Side-chain changes in a minibinder against a PadR-family regulator

The target is a PadR-family transcriptional regulator from Paenibacillus.

Target sequence: MNTLAYGLLSLLSYSPDSGYDLMLKIQSCWPAKHSQIYPLLSQMESEGYVRHVLVTQTDKPDKKVYSITDKGRDALRAWLTVPANDPVIRDELILKVFAMDQGDPDDMKRQLELRINYCRDRVHWLDRKIEFYSSKEPPPSRGMRLLLERGRFATQSDLNWAEWALEQLQDES

Starting binder sequence: MTKEEREEEMKKELNEIMEKLDELEEKKENGEINSSQFIKELIKLLDEAEEIVEKYEASEAYAMFFILKFLQKGQ

Modelled complex:
């Protein structure tokens, strides 16, 4: 099974779901084409990781609602022990920094100002979510806390760099 | 309304948000909006999704799903 299949298993570990709803949700978790989802669910079912039931709909064909099996849960658990692949990072601003000596420093200052504003909006949202979920009962799961904090740390780091870089260029005027 | 009926109603509302998110991403890829416009609209839609999740008292898994979506767009 590939990462996309484990993503589908992860979604199904929380609750059963239709192929249509899985298709919508998985795109937020992992890049996927719509044409990949239904064949993958069929293959996963043939291998015993998931199963479906048909749910009757008014004036529509029955819909397939998928559920994870015990074999699927075991596979997901085993996958969690496998080291994650290296992150793939694409940041167009870094490529512009690489090329910046070919252009006007004022254009780079503008790029950095845009990044700073972008990061500040993201940090603000993340701070609101961290506060909101930390006050809830029951408290958030460890997974939720780690996801929110990972976002906060990464965005703050990017913000710190962009602010420092802008200061460097302004000092050179 | 049964628990199942409540969840189906919530999914319909969330799917409308998901469709708007897909349209927003397409506008960003097509250059119709810039990153500053994109993040402001993204935040608005994700806050709306959270309101829906809270309205229906849905499981944490739905909230984690939208947080993961936000994180994927911030790298």
């Amino acid at each position: 099974m590939n990462t996309l299949a484990y993503g589908l298993l992860s979604l199904l570990s929380y609750s059963p779901d239709s192929g249509y709803d899985l298709m919508l949700k998985i795109q937020s978790c992992w890049p996927a084409k719509h044409s990949q989802i239904y064949p993958l669910l069929s293959q996963m079912e043939s291998e015993g990781y998931v199963r479906h039931v048909l749910v009757t709909q008014t004036d529509k064909p029955d819909k397939k609602v998928y559920s994870i099996t015990d074999k699927g849960r075991d596979a997901l658990r085993a996958w969690l022990t496998v080291p994650a692949n290296d992150p793939v990072i694409r940041d167009e601003l870094i490529l512009k920094v690489f090329a910046m000596d070919q252009g006007d420093p004022d254009d780079m200052k503008r790029q950095l100002e845009l990044r700073i504003n972008y990061c500040r909006d993201r940090v603000h949202w993340l701070d609101r979510k961290i506060e909101f979920y930390s006050s809830k009962e029951p408290p958030p799961s460890r997974g939720m806390r780690l996801l929110l904090e990972r976002g906060r740390f990464a965005t703050q780091s990017d913000l710190n760099w962009a602010e420092w870089a802008l200061e460097q260029l302004q000092d050179e005027s | 309304m049964t628990k199942e009926e409540r969840e189906e109603e919530m999914k319909k509302e969330l799917n409308e948000i998901m469709e708007k998110l897909d349209e927003l991403e397409e506008k960003k890829e097509n250059g119709e909006i810039n990153s500053s416009q994109f993040i402001k609209e993204l935040i608005k839609l994700l806050d709306e999704a959270e309101e829906i999740v809270e309205k229906y008292e849905a499981s944490e898994a739905y909230a984690m799903f939208f947080i993961l979506k936000f994180l994927q767009k911030g790298q």

All structures and binding outcomes described here are computational estimates, and none has been measured.

1. K11R+I43L+F70R is predicted to weaken binding greatly. In the starting binder, K11 on helix 1 forms salt bridges with target D17 and D21, I43 on helix 2 rests against target D121 and W125, and F70 on helix 3 lies against target R122, W125 and L126. The variant cannot be placed reliably on the target. Putting a charge where an aromatic ring met tryptophan and leucine is a plausible cause, but the edits are not separated. The starting design remains the parent sequence.

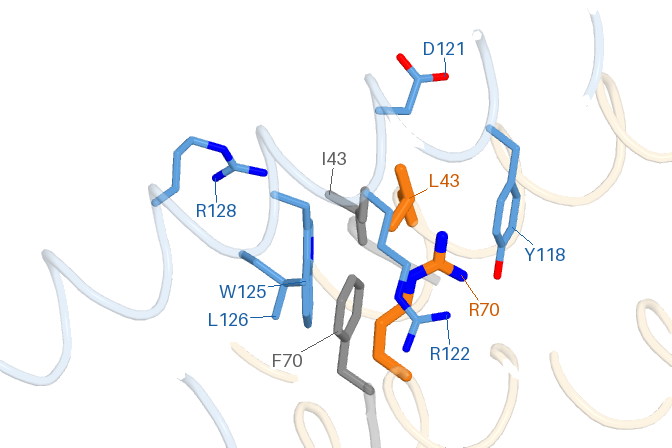
Binder edits F70R and I43L near target R122, W125 and L126, with old side chains in gray, new ones in orange and target residues in blue. In every panel, a dashed line is a polar contact in that particular model; the description keeps to bonds found in a majority of the models.

2. With D47H+E50D+L71F, predicted affinity is much lower. On binder helix 2, D47 hydrogen-bonds to target W125 and pairs with R128 and K129, while E50 forms a salt bridge with target K129, touches F132 and hydrogen-bonds to Y133. Binder L71, on helix 3, meets target L147. The edits remove one acid, shorten another and enlarge a hydrophobic side chain. Any of these could spoil the fit, and no dependable binding mode emerges to distinguish them. None is kept.

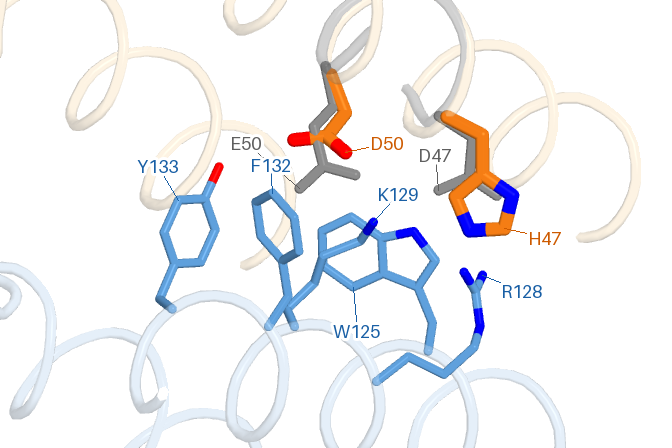
Binder edits E50D and D47H, laid onto the earlier design's pose, beside target W125, R128, K129, F132 and Y133.

3. G74T is strongly favored by the calculation. Binder G74, in the loop after helix 3, only grazes target Y118 and R122. T74 makes backbone hydrogen bonds to both and packs against R122, and binder M18 gains contact with target L24. Threonine is less flexible than glycine, so it probably steadies the tail in a shape suited to these bonds while adding some packing surface. G74T enters the parent sequence.

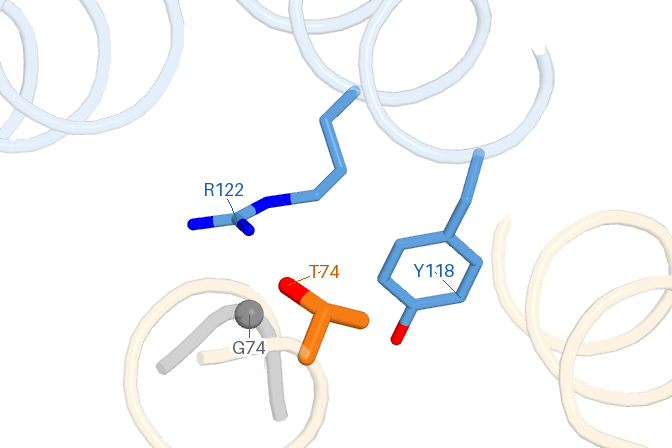
Binder edit G74T with target Y118 and R122.

4. F70Y lowers predicted affinity sharply and is discarded. The parent's phenylalanine sits against target R122, W125 and L126, whereas the tyrosine variant has no trustworthy placement. Only a hydroxyl is added, which suggests that this largely nonpolar patch lacks either the room or a hydrogen-bond partner for it.

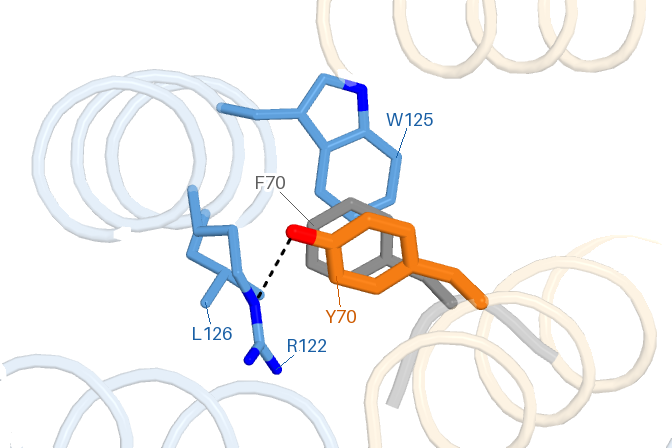
Binder edit F70Y beside target R122, W125 and L126.

5. F70T is predicted to weaken binding severely, and F70 stays. The modelled complex is again too uncertain to give new contacts. A small, polar threonine presumably cannot cover target W125 and L126 as the ring does. Together with step 4, this points to a preference for a large side chain with no polar group.

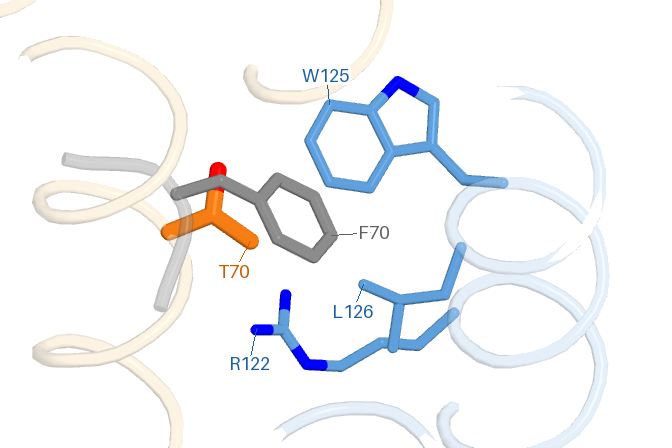
Binder edit F70T beside target R122, W125 and L126.

6. For K69A, predicted affinity is higher. Binder K69, on helix 3, touches target S28 and hydrogen-bonds to it. Alanine gives up the bond but keeps the contact, while binder Q72 now packs against target C29 and binder K73 against target S28. Trimming the long lysine may let this end of the helix settle closer, a gain that could outweigh the lost bond. The edit is carried forward.

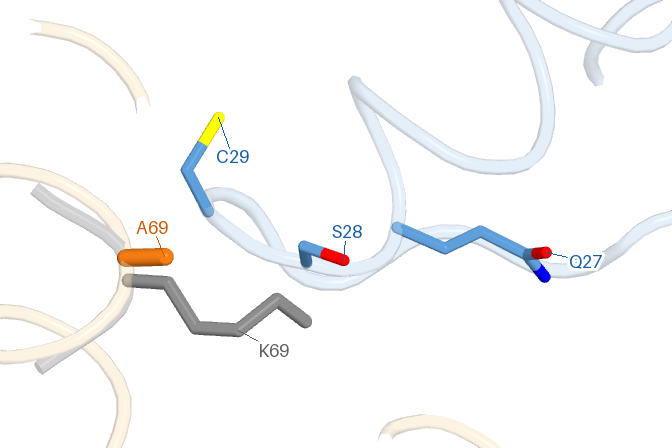
Binder edit K69A with target Q27, S28 and C29.

7. D47E is heavily disfavored by the calculation. Glutamate preserves the hydrogen bond to target W125 and the salt bridge with target K129, but loses the salt bridge with target R128. Since the charge is unchanged, geometry is the likely reason: the shorter aspartate seems to hold its carboxylate where both basic side chains can reach it. The parent sequence retains D47.

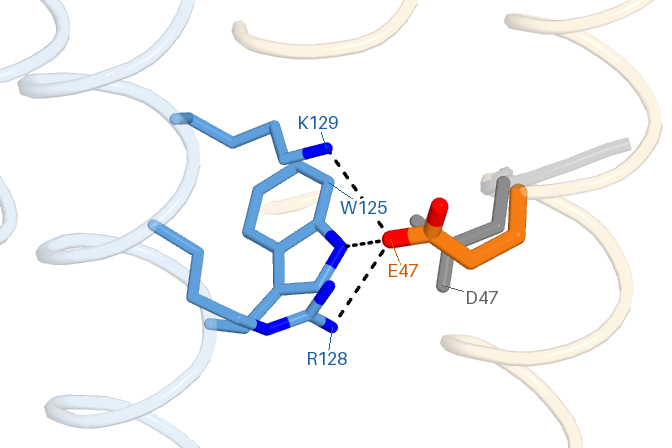
Binder edit D47E among target W125, R128 and K129.

8. E60V gives a much lower predicted affinity and is dropped. Binder E60, on helix 3, hydrogen-bonds to the backbone and side chain of target S141 and lies against target M144. Valine cannot form those bonds and scarcely reaches M144. Farther away, binder N15 loses its packing against target L24, and binder Q72 its hydrogen bond to the backbone of target C29. The glutamate may therefore help position the whole helix.

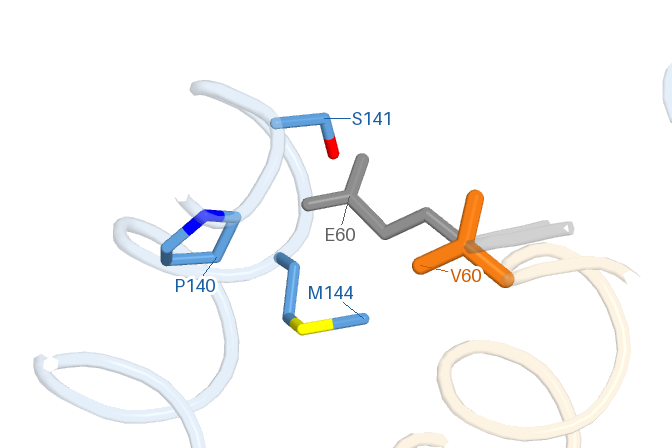
Binder edit E60V near target P140, S141 and M144.

9. I43V+E60Q+F70Y is predicted to weaken binding substantially. Binder V43 keeps target W125 but loses D121, and binder Y70 keeps target R122 and W125 but loses L126. Binder Q60 hydrogen-bonds to the backbone of target P138, P139 and S141, though no longer to the S141 side chain. Binder S35 and I39 also lose packing, while binder F65 gains target L11. F70Y was costly alone and might account for the result, so the other edits cannot be judged. The parent sequence is unchanged.

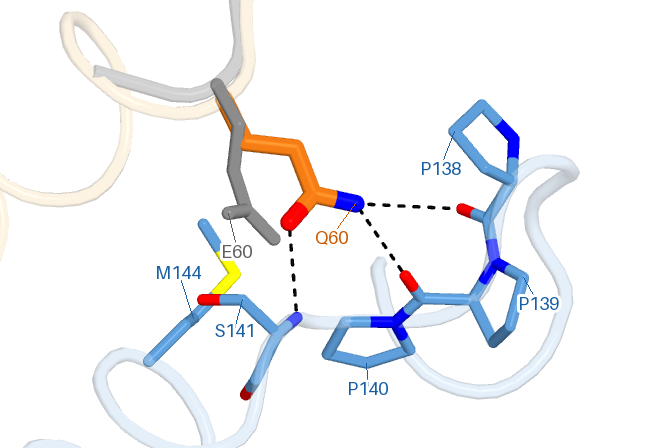
Binder edit E60Q with target P138, P139, P140, S141 and M144.

10. I43Y is disfavored by the calculation and is not kept. Tyrosine still meets target W125 but gives up isoleucine's contact with target D121. Binder S35 parts from target Y118, and binder I39 from target D121 and R122, although binder I67 gains target W125 and L147. The bulky ring may prop this stretch of helix 2 away from the target.

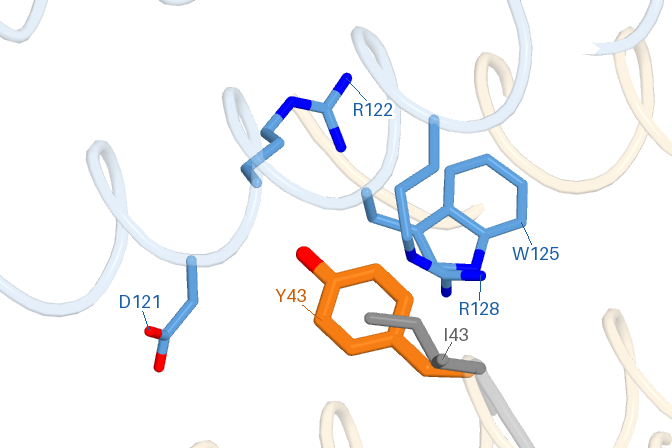
Binder edit I43Y beside target D121, R122, W125 and R128.

11. N15D leaves predicted affinity essentially unchanged. In the parent sequence, N15 on helix 1 hydrogen-bonds to target D21 and touches target L24. Aspartate instead puts a negative charge close to D21. That would ordinarily be unfavorable, so the contacts do not explain the result, unless this position simply contributes little. N15 is retained.

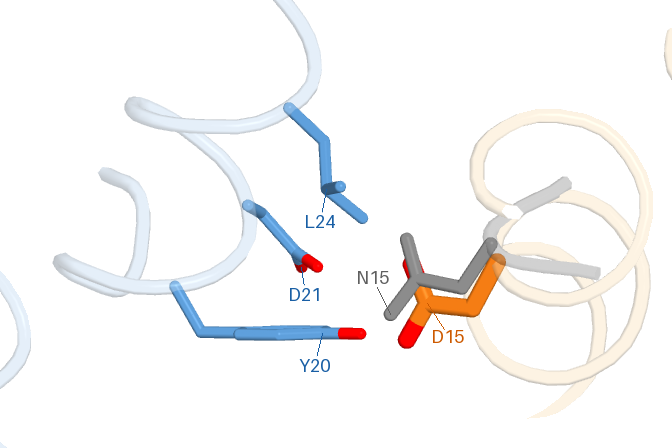
Binder edit N15D near target Y20, D21 and L24.

12. Predicted affinity falls steeply with L21Q+I43Y+K73D. Before the edits, binder L21 on helix 1 only brushes target S28, binder K73 on helix 3 rests against that serine, and binder I43 contacts target D121 and W125. No reliable arrangement is found for the variant. I43Y alone was less damaging, which suggests that one or both of the other edits add to the cost. All are set aside.

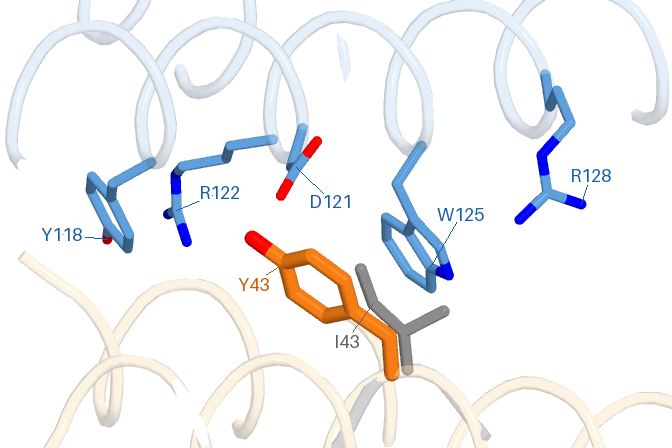
Binder edit I43Y with target Y118, D121, R122, W125 and R128.

13. E60I is predicted to weaken binding by a wide margin. Isoleucine packs against target M144, and binder Y62 gains contact with target K25. However, the hydrogen bonds to target S141 disappear, as does the bond from binder Q72 to the backbone of target C29. Valine lost the same bonds, so hydrophobic contact apparently cannot replace a polar attachment to the S141 loop. E60 stays.

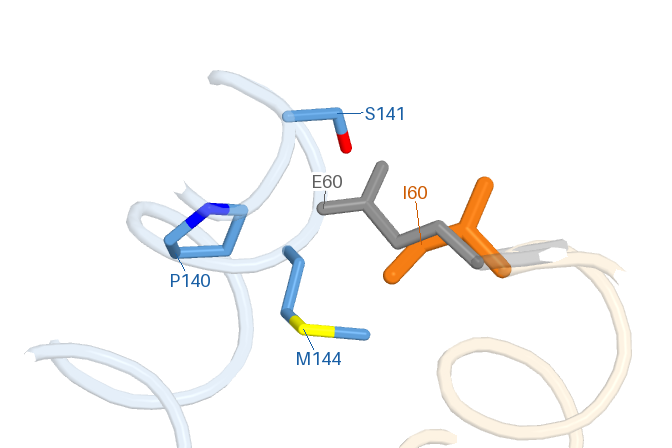
Binder edit E60I near target P140, S141 and M144.

14. I39L+I43M+Q75R is predicted to strengthen binding. On binder helix 2, L39 keeps target Y118 and D121 but loses R122, and M43 keeps target W125 but loses D121. At the binder's terminus, Q75 lightly touched target R122, and R75 also skims target P87 and I89. Binder I67 exchanges target Y133 for W125 and K129. Flexible methionine may fit beside W125 more easily than tyrosine, but the contacts offer no clear explanation and no edit can be credited alone. All three join the parent sequence.

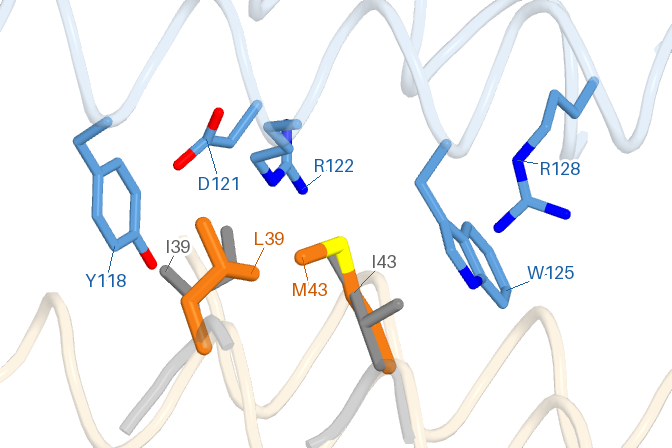
Binder edits I39L and I43M beside target Y118, D121, R122 and W125.

15. L68R is strongly disfavored by the calculation. Binder L68, on helix 3, contacts target C29. Arginine keeps that contact and reaches target L147, and the binder gains packing through I67 and L71 and a salt bridge from K11 to target D21. Against this, binder N15 loses its hydrogen bond to target D21, and binder M18 leaves target L24 and K25. Placing a charge among nonpolar neighbors probably costs more than the added contacts return. L68 is kept.

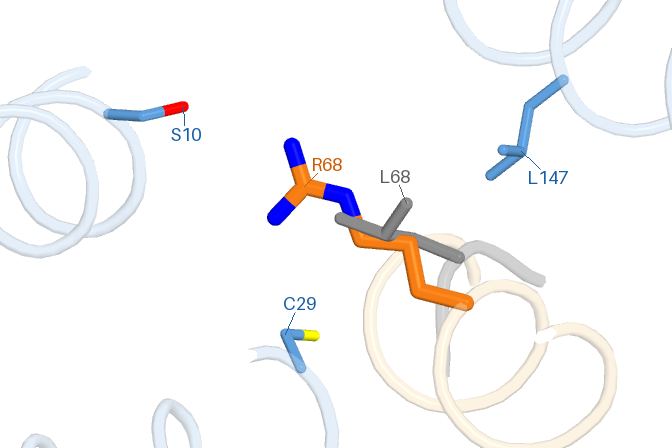
Binder edit L68R with target S10, C29 and L147.

The best design is that of step 14, which carries I39L+I43M+K69A+G74T+Q75R. Its predicted affinity is much higher than that of the starting binder, and its interface is modelled with confidence.

Final binder sequence: MTKEEREEEMKKELNEIMEKLDELEEKKENGEINSSQFLKELMKLLDEAEEIVEKYEASEAYAMFFILAFLQKTR

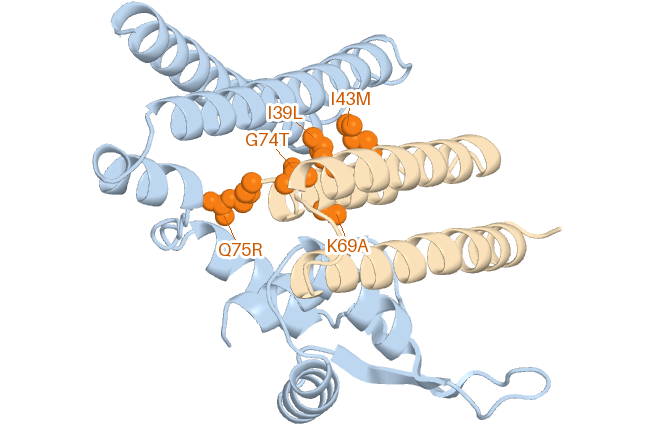
The whole final complex, with the target in pale blue, the binder in pale orange and side chains that differ from the start as orange spheres.

The predictions favor a binder that covers the target helix around W125 with nonpolar side chains. Binder position 70 prefers phenylalanine to tyrosine or threonine, and the favored designs have isoleucine or leucine at 39 and isoleucine or methionine at 43. Along binder helix 3, M64, I67 and L71 cover target M144, L147 and L148, although none was varied alone, and leucine suits position 68 beside target C29.

The favored polar contacts are specific: aspartate at binder position 47 for target W125, R128 and K129, and glutamate at 60 for target S141. The calculation also prefers a small alanine at 69, facing target S28, and threonine over glycine at 74, next to target Y118 and R122. Position 15 accepts asparagine or aspartate. On these predictions, the changes to avoid in the binder are a longer acid at 47, a branched hydrophobic residue at 60, tyrosine at 43, arginine at 68 and a polar side chain at 70.